A glutamate stands on a helix right beside a patch of leucines, putting a negative charge at the edge of an oily surface. This is our site on the target, a plasmid stabilization protein from Opitutae, and our binder is a nanobody. Every structure and binding verdict here comes from computation rather than experiment.

The target: MPVELRLSKRFLKSLQKLSDEEHARVEDALIRLQKIWGAPHQHTGLSIRRLHSGYFECRAGLDLRIVYRISLDGLEIVLAGNHDDVRRLLRNE

The starting nanobody: QVQLQESGGGLVQAGGSLRLSCAASGSTKSISIVTWYRQAPGKQREWVATMFRDGYKFYASSVEGRFTLSRDNAKNTVYLQMNSLKPEDTAVYYCNLIRSGGTYWGQGTQVTVSS

A model of the two together, with the target as the first chain:
């Protein structure tokens, strides 16, 4: 059963600075994340990592990451961005 | 330069349906990422649904199964089909287009669902 993804305002705003190619990579990563929720991830190309403050990160490209957190009802997608964007997010937690 | 126009709002009884349109003009480029938000008086703007360039769709849990996104690329228009409407769906609905180099907003269309 695919997990529900909730797209936060912060995530949608973060897309504004990304290229059209990066938008396509984010889309693909979200589809894969939804399909494999709870499964081992080493064969998916997502490179899922646990971060501080209850966040998780998966890769959507070479320097493009998606940060999310887990709730009772599914996943909340918080940010798409590069390494520095993720560090900035975590610093404010 | 892209201009967005929402239409299709109105007054409907609970259980009814409306179809909202978000038409883009002034650009030859394809629609990229389209998001519908809604805002009821005195409340914060709420995410409703998003469609990505390749047509994959994400919905808020409060509208999942009742609302459906679609688009007509020839008309540069995205539709939000709203079924089984409830009074809590009453709001001004806004479409937002995101693509490389910019974001664009429509002016909004009022949806009122009477009990």
């Amino acid at each position: 059963m695919p997990v529900e993804l909730r797209l936060s305002k912060r995530f949608l705003k973060s897309l504004q600075k990304l290229s059209d190619e990066e938008h396509a990579r984010v889309e693909d990563a979200l589809i894969r994340l939804q399909k494999i929720w709870g499964a081992p991830h080493q064969h998916t190309g997502l490179s899922i990592r646990r971060l501080h403050s209850g966040y998780f990160e998966c890769r959507a490209g070479l320097d493009l990451r998606i940060v999310y957190r887990i709730s009772l009802d599914g996943l909340e997608i918080v940010l798409a961005g590069n390494h520095d964007d993720v560090r900035r997010l975590l610093r404010n937690e | 330069q892209v201009q967005l126009q929402e239409s299709g709002g109105g007054l409907v009884q609970a259980g009814g349906s409306l179809r909202l349109s978000c038409a883009a003009s002034g650009s030859t480029k394809s629609i990229s990422i389209v998001t519908w938000y809604r805002q009821a008086p005195g409340k914060q703007r709420e995410w409703v649904a998003t469609m990505f360039r390749d047509g994959y769709k994400f919905y808020a849990s409060s509208v999942e199964g009742r609302f459906t996104l679609s688009r007509d690329n020839a008309k540069n228009t995205v539709y939000l089909q709203m079924n089984s409407l409830k009074p809590e769906d009453t709001a001004v609905y806004y479409c937002n287009l995101i693509r490389s180099g910019g974001t664009y907003w429509g002016q909004g269309t009022q949806v009122t669902v009477s009990s």

We number straight along each chain, without an antibody scheme. The binder's CDR2 loop meets that glutamate, Glu27, and the neighboring leucines, while CDR3 reaches toward the target's Gln16 and Asp20. Each candidate is built from, and compared with, the best design so far, which we call the reference. Swaps are always in the binder.

## Candidate 1

With phenylalanine 58 to tyrosine and glycine 101 to arginine, predicted binding weakens sharply. In the reference, Phe58 of CDR2 rests on the target's Leu5, Leu7 and Leu30, and Gly101 of CDR3 only grazes Gln16. The swaps add a hydroxyl and a long, charged side chain. The candidate finds no reliable placement, so we cannot tell which matters.

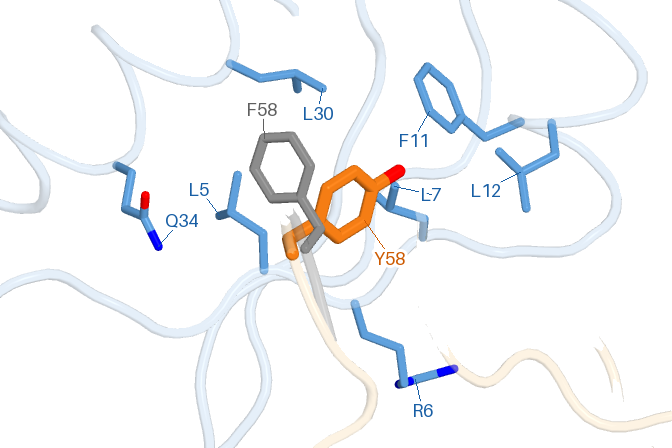
Phenylalanine 58 to tyrosine, overlaid on the earlier pose, with the old side chain gray, the new one orange and target residues, including Leu5, Leu7 and Leu30, blue. These views use one predicted model apiece and draw its polar contacts as dashes; the text counts only contacts that most of the models share.

## Candidate 2

The binder with phenylalanine 58 to tyrosine and isoleucine 98 to leucine is predicted to be a far weaker hit than the reference. Ile98, in CDR3, lies against the target's Leu12, Leu15 and Gln16. Leucine is just as oily but branches differently. Again the docking is uncertain, and either swap could be responsible.

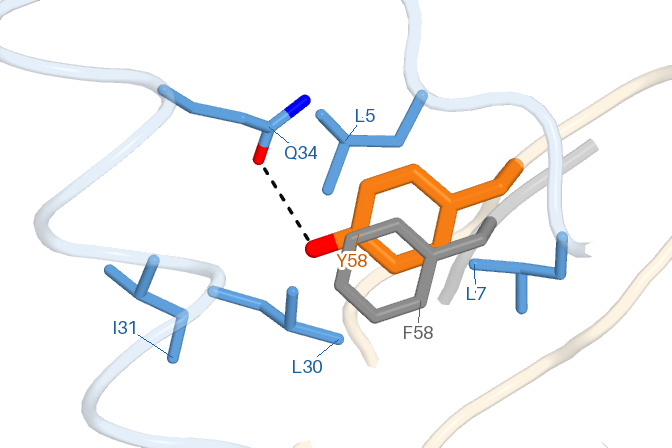
Phenylalanine 58 to tyrosine, near the target's Leu5, Leu7 and Leu30.

## Candidate 3

The binder with threonine 35 to histidine and arginine 99 to threonine is expected to bind much less avidly than the reference. Thr35, in CDR1, brushes the target's Leu12, and Arg99, in CDR3, skims Gln16, Asp20 and His23. Such light contacts don't explain why no dependable pose emerges, though histidine might crowd its neighbors.

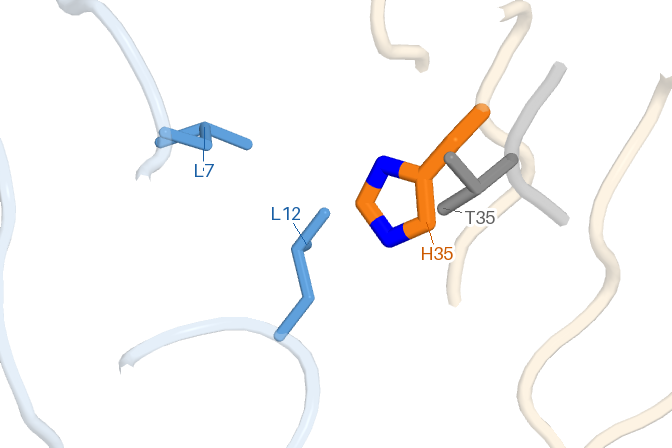
Threonine 35 to histidine, near the target's Leu7 and Leu12.

## Candidate 4

Under phenylalanine 52 to threonine and threonine 103 to valine, predicted affinity falls steeply. Phe52, in CDR2, spreads across the target's Phe11, Leu15, Val26, Glu27 and Leu30, while Thr103, in CDR3, meets only Gln16. No convincing complex forms. Losing the ring from that mostly hydrophobic surface is the likelier cause, but the swaps are not separated.

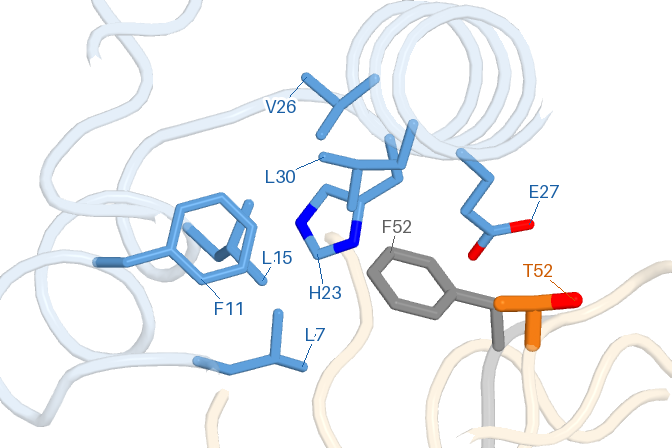
Phenylalanine 52 to threonine, among the target's Phe11, Leu15, Val26, Glu27 and Leu30.

## Candidate 5

With arginine 99 to phenylalanine and threonine 103 to leucine, modelled binding weakens. Phe99 keeps only a glancing touch on the target's His23, and Leu103 meets Gln16 as threonine did. Elsewhere, the binder's Tyr37 gains contact with the target's Leu12, but its Arg45 nears the target's like-charged Lys9. Oily side chains seem to gain little on this polar stretch.

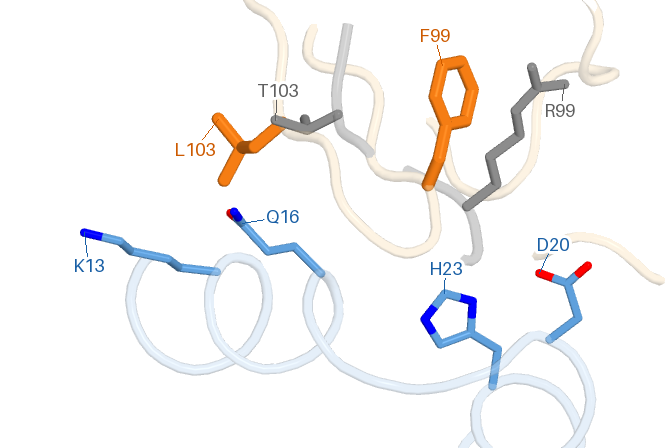
Arginine 99 to phenylalanine and threonine 103 to leucine, near the target's Gln16, Asp20 and His23.

## Candidate 6

The binder with phenylalanine 58 to tyrosine alone comes out as a far weaker predicted hit than the reference. In place of a ring seated on the target's Leu5, Leu7 and Leu30, we get no trustworthy pose. So in this design one added hydroxyl is enough to cause the drop, perhaps because the surrounding loop cannot accommodate it.

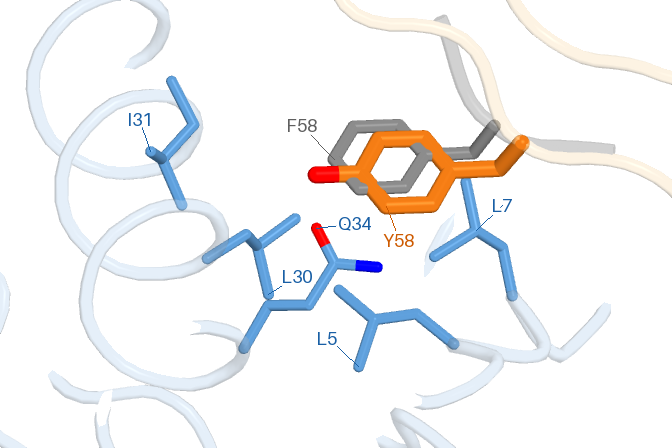
Phenylalanine 58 to tyrosine, with the target's Leu5, Leu7, Leu30, Ile31 and Gln34.

## Candidate 7

The binder with phenylalanine 58 to threonine is expected to bind far less avidly than the reference. Once more, it has no settled position on the target. Threonine is small and partly polar, and probably cannot span the leucines that the ring covers.

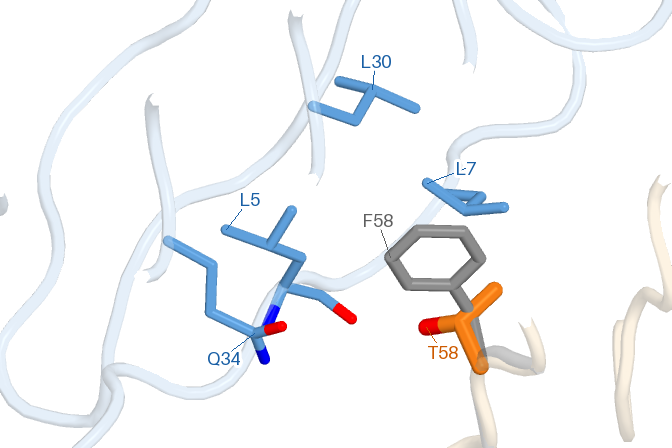
Phenylalanine 58 to threonine, overlaid on the earlier pose near the target's Leu5, Leu7 and Leu30.

## Candidate 8

Under arginine 99 to lysine, predicted affinity stays about level. Lysine keeps the positive charge and still skims the target's Gln16 and His23, dropping only a faint contact with Asp20. A similar side chain at a marginal position seems to change little, and we keep the starting design.

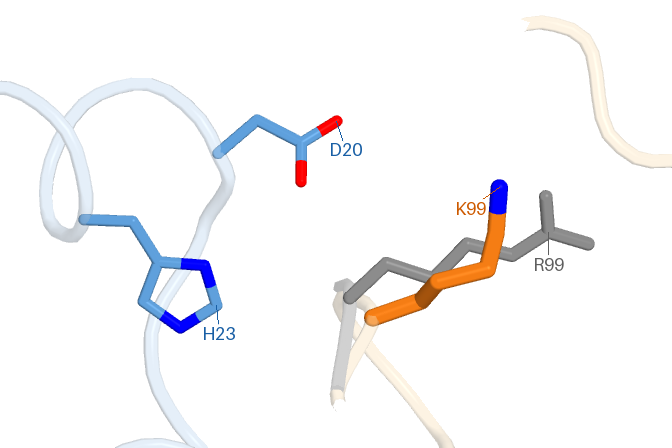
Arginine 99 to lysine, near the target's Asp20 and His23.

## Candidate 9

With serine 100 to asparagine, predicted binding improves. Ser100, in CDR3, leans on the target's Ser19 and hydrogen-bonds through its backbone to Asp20. Asparagine keeps that bond and lies against Asp20 instead, a plausible fit for a polar amide. Elsewhere, the binder's Ser32 gains a hydrogen bond to His23, its Ile33 reaches Leu15 and its Tyr37 reaches Leu12, although its Phe52 leaves Leu15. The benefit may therefore be spread across the interface. This becomes the reference.

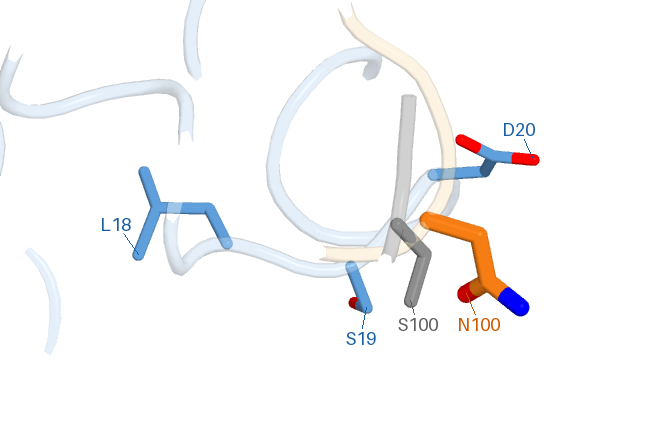
Serine 100 to asparagine, beside the target's Leu18, Ser19 and Asp20.

## Candidate 10

The binder with asparagine 100 to arginine and glycine 101 to threonine is a much weaker predicted hit than the reference. Arg100 forms a salt bridge with the target's Asp20 and touches His23, but the backbone hydrogen bond to Asp20 goes. So does the backbone bond between Gly101 and the target's Leu18, as Thr101 merely brushes Gln16. The whole binder shifts, trading contacts with the target's Arg6, Leu12 and Leu15 for others. The salt bridge apparently cannot make up for this.

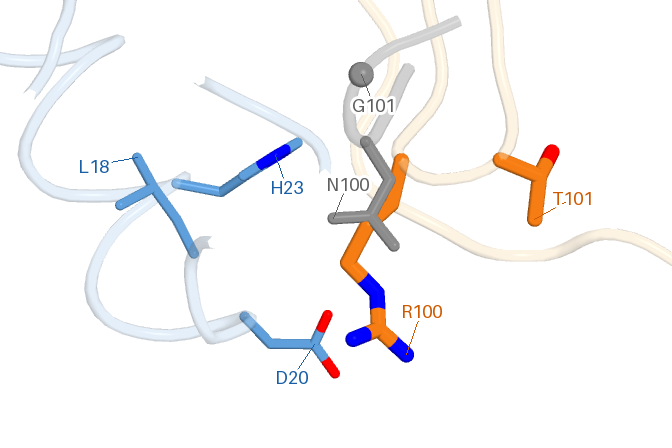
Asparagine 100 to arginine and glycine 101 to threonine, with the old binder overlaid on the new pose near the target's Leu18, Asp20 and His23.

## Candidate 11

The binder with serine 30 to histidine and isoleucine 33 to serine is expected to bind much less avidly than the reference. In CDR1, Ser30 hardly reaches the target's Asp20, whereas Ile33 sits against Leu15 and His23. The candidate cannot be placed with confidence. Losing isoleucine's hydrophobic bulk is a reasonable suspect, though the histidine may contribute.

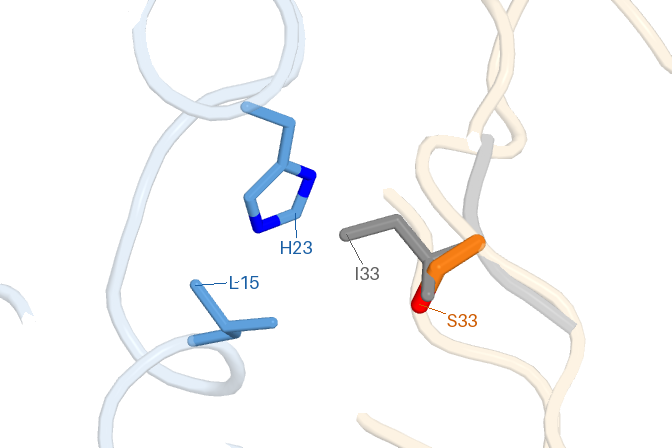
Isoleucine 33 to serine, overlaid on the earlier pose near the target's Leu15 and His23.

## Candidate 12

Under phenylalanine 52 to aspartate and tyrosine 56 to phenylalanine, computed affinity drops a long way. Aspartate brings a negative charge to where the ring met the target's Val26, Leu30 and already negative Glu27, which is probably costly. The other CDR2 swap removes a hydroxyl that bonds to the target's Gln34. No reliable pose remains to apportion the loss.

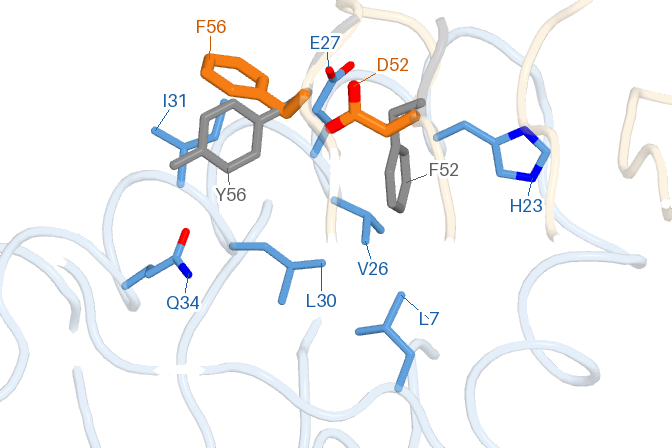
Phenylalanine 52 to aspartate and tyrosine 56 to phenylalanine, overlaid on the earlier pose near the target's Glu27, Leu30 and Gln34.

## Candidate 13

With tyrosine 56 to phenylalanine alone, predicted binding weakens. The residue still contacts the target's Glu27 and Ile31 and keeps its backbone bond to Glu27. But the hydrogen bond to Gln34 disappears with nothing in its place, suggesting that a hydroxyl is useful here. The binder's Ser32 also loses its bond to His23, while its Phe52 regains Leu15.

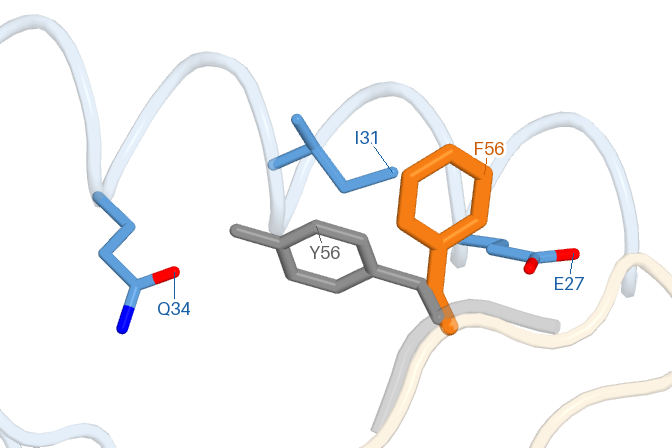
Tyrosine 56 to phenylalanine, beside the target's Glu27, Ile31 and Gln34.

## Candidate 14

The binder with aspartate 54 to glycine and tyrosine 56 to serine is a stronger predicted hit than the reference. Asp54 holds a negative charge close to the target's Glu27, and glycine removes it while keeping the backbone bond. Ser56 gives up Gln34, stays against Ile31 and adds a side-chain hydrogen bond to Glu27. The binder's Gly55 joins in, so three consecutive backbone positions now bond to that glutamate. Less repulsion and more hydrogen bonding probably both help, and we carry both swaps forward.

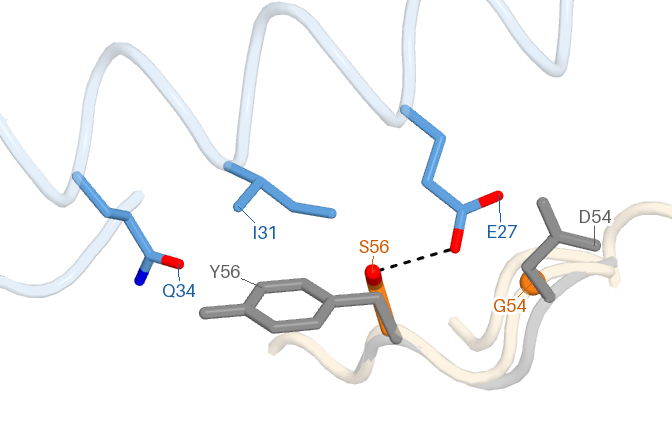
Aspartate 54 to glycine and tyrosine 56 to serine, near the target's Glu27, Ile31 and Gln34.

## Candidate 15

The binder with phenylalanine 58 to tyrosine and glycine 101 to arginine is expected to bind more avidly than the reference. Tyr58 keeps the contacts with the target's Leu5, Leu7 and Leu30. Gly101 has no steady contact in this reference, but arginine lies along Lys17, Leu18 and Ser19, bonds to the backbones of Lys17 and Leu18, and forms a salt bridge with Glu22. The binder's Tyr59 and Glu64 also engage the target's Arg6, and its Phe52 meets Phe11.

The contacts point toward arginine, though neither swap is isolated here. Notice that this same pair fared very poorly in candidate 1. The changes since then at 54, 56 and 100 may let the loops accommodate it. This becomes the reference.

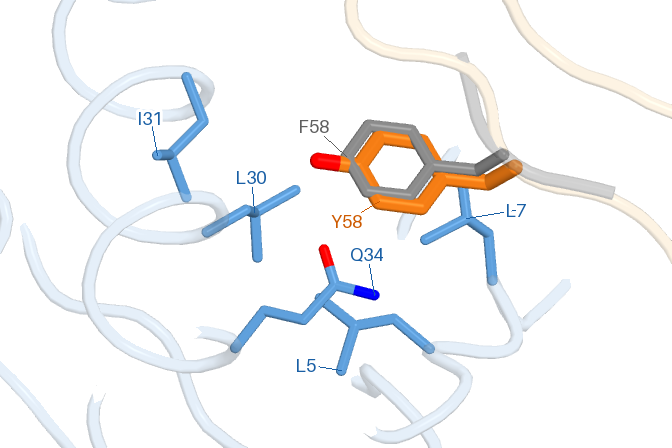
Phenylalanine 58 to tyrosine, among the target's Leu5, Leu7, Leu30, Ile31 and Gln34.

## Candidate 16

Under isoleucine 33 to histidine and glycine 55 to asparagine, modelled affinity moves downward. His33 contacts the target's Leu15 instead of His23, which the binder's Ile98 picks up. Asn55 keeps the backbone bond to Glu27. These contacts don't clearly explain the decline, though histidine is more polar than isoleucine, and the turn may prefer glycine's flexibility.

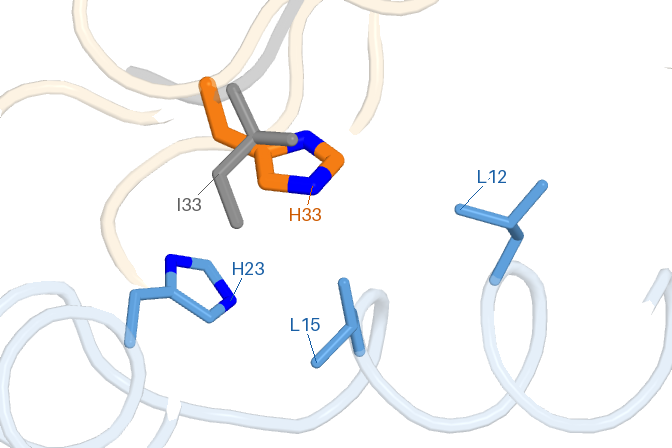
Isoleucine 33 to histidine, near the target's Leu12, Leu15 and His23.

## Candidate 17

With threonine 50 to histidine and glycine 55 to histidine, predicted binding weakens greatly. In the reference's CDR2, Thr50 sits against the target's Leu7 and Gly55 bonds to Glu27. Both swaps put a ring in place of a small residue, and no credible pose results. Crowding at either position could be the reason.

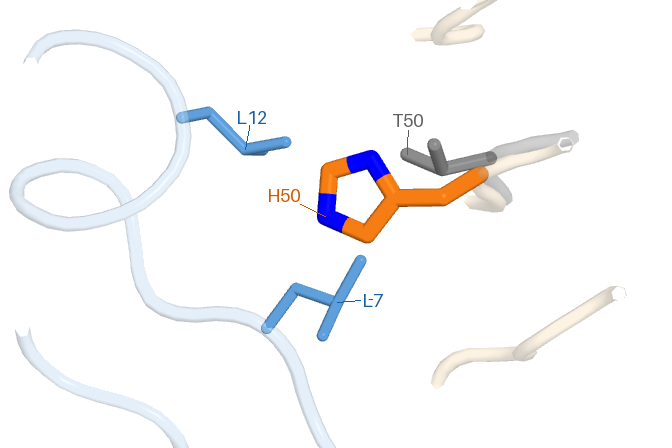
Threonine 50 to histidine, overlaid on the earlier pose near the target's Leu7 and Leu12.

## What this target wants

Our best design is candidate 15, carrying Gly54, Ser56, Tyr58, Asn100 and Arg101. It is predicted to bind far better than the start, with a confidently modelled interface.

Its sequence: QVQLQESGGGLVQAGGSLRLSCAASGSTKSISIVTWYRQAPGKQREWVATMFRGGSKYYASSVEGRFTLSRDNAKNTVYLQMNSLKPEDTAVYYCNLIRNRGTYWGQGTQVTVSS

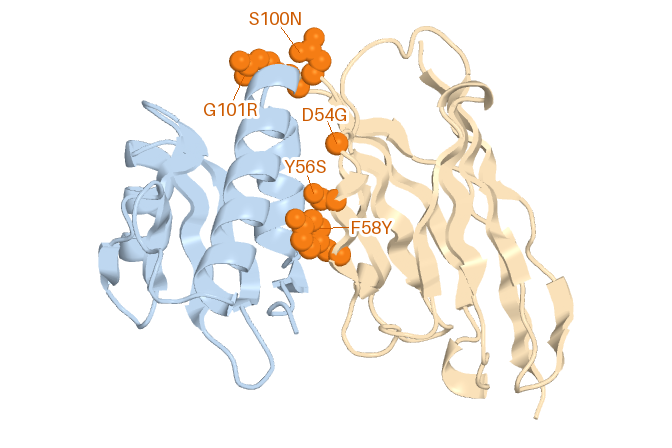
The final complex, with the target pale blue, the binder pale orange and side chains that differ from the start as orange spheres.

The predictions favor aromatic rings at binder positions 52 and 58, over the target's hydrophobic patch around Leu7, Phe11 and Leu30. Tyrosine at 58 succeeds only in the later design, alongside Arg101. The binder's Ile33, Thr50 and Ile98, with framework Tyr37 and Trp47, complete the packing.

Around the target's Glu27, they favor a small, uncharged turn, Gly54, Gly55 and Ser56, offering backbone hydrogen bonds and a hydroxyl. In CDR3 they favor polar partners, with Asn100 against the target's Asp20 and Arg101 reaching its Glu22.

They disfavor designs that put a negative charge beside Glu27, shrink the rings at 52 or 58, make 33 polar, add bulk at 35, 50 or 55, or make 99 and 103 oily. Most of those warnings come from paired swaps, and a swap that fares badly in one design may be worth revisiting once its neighbors change.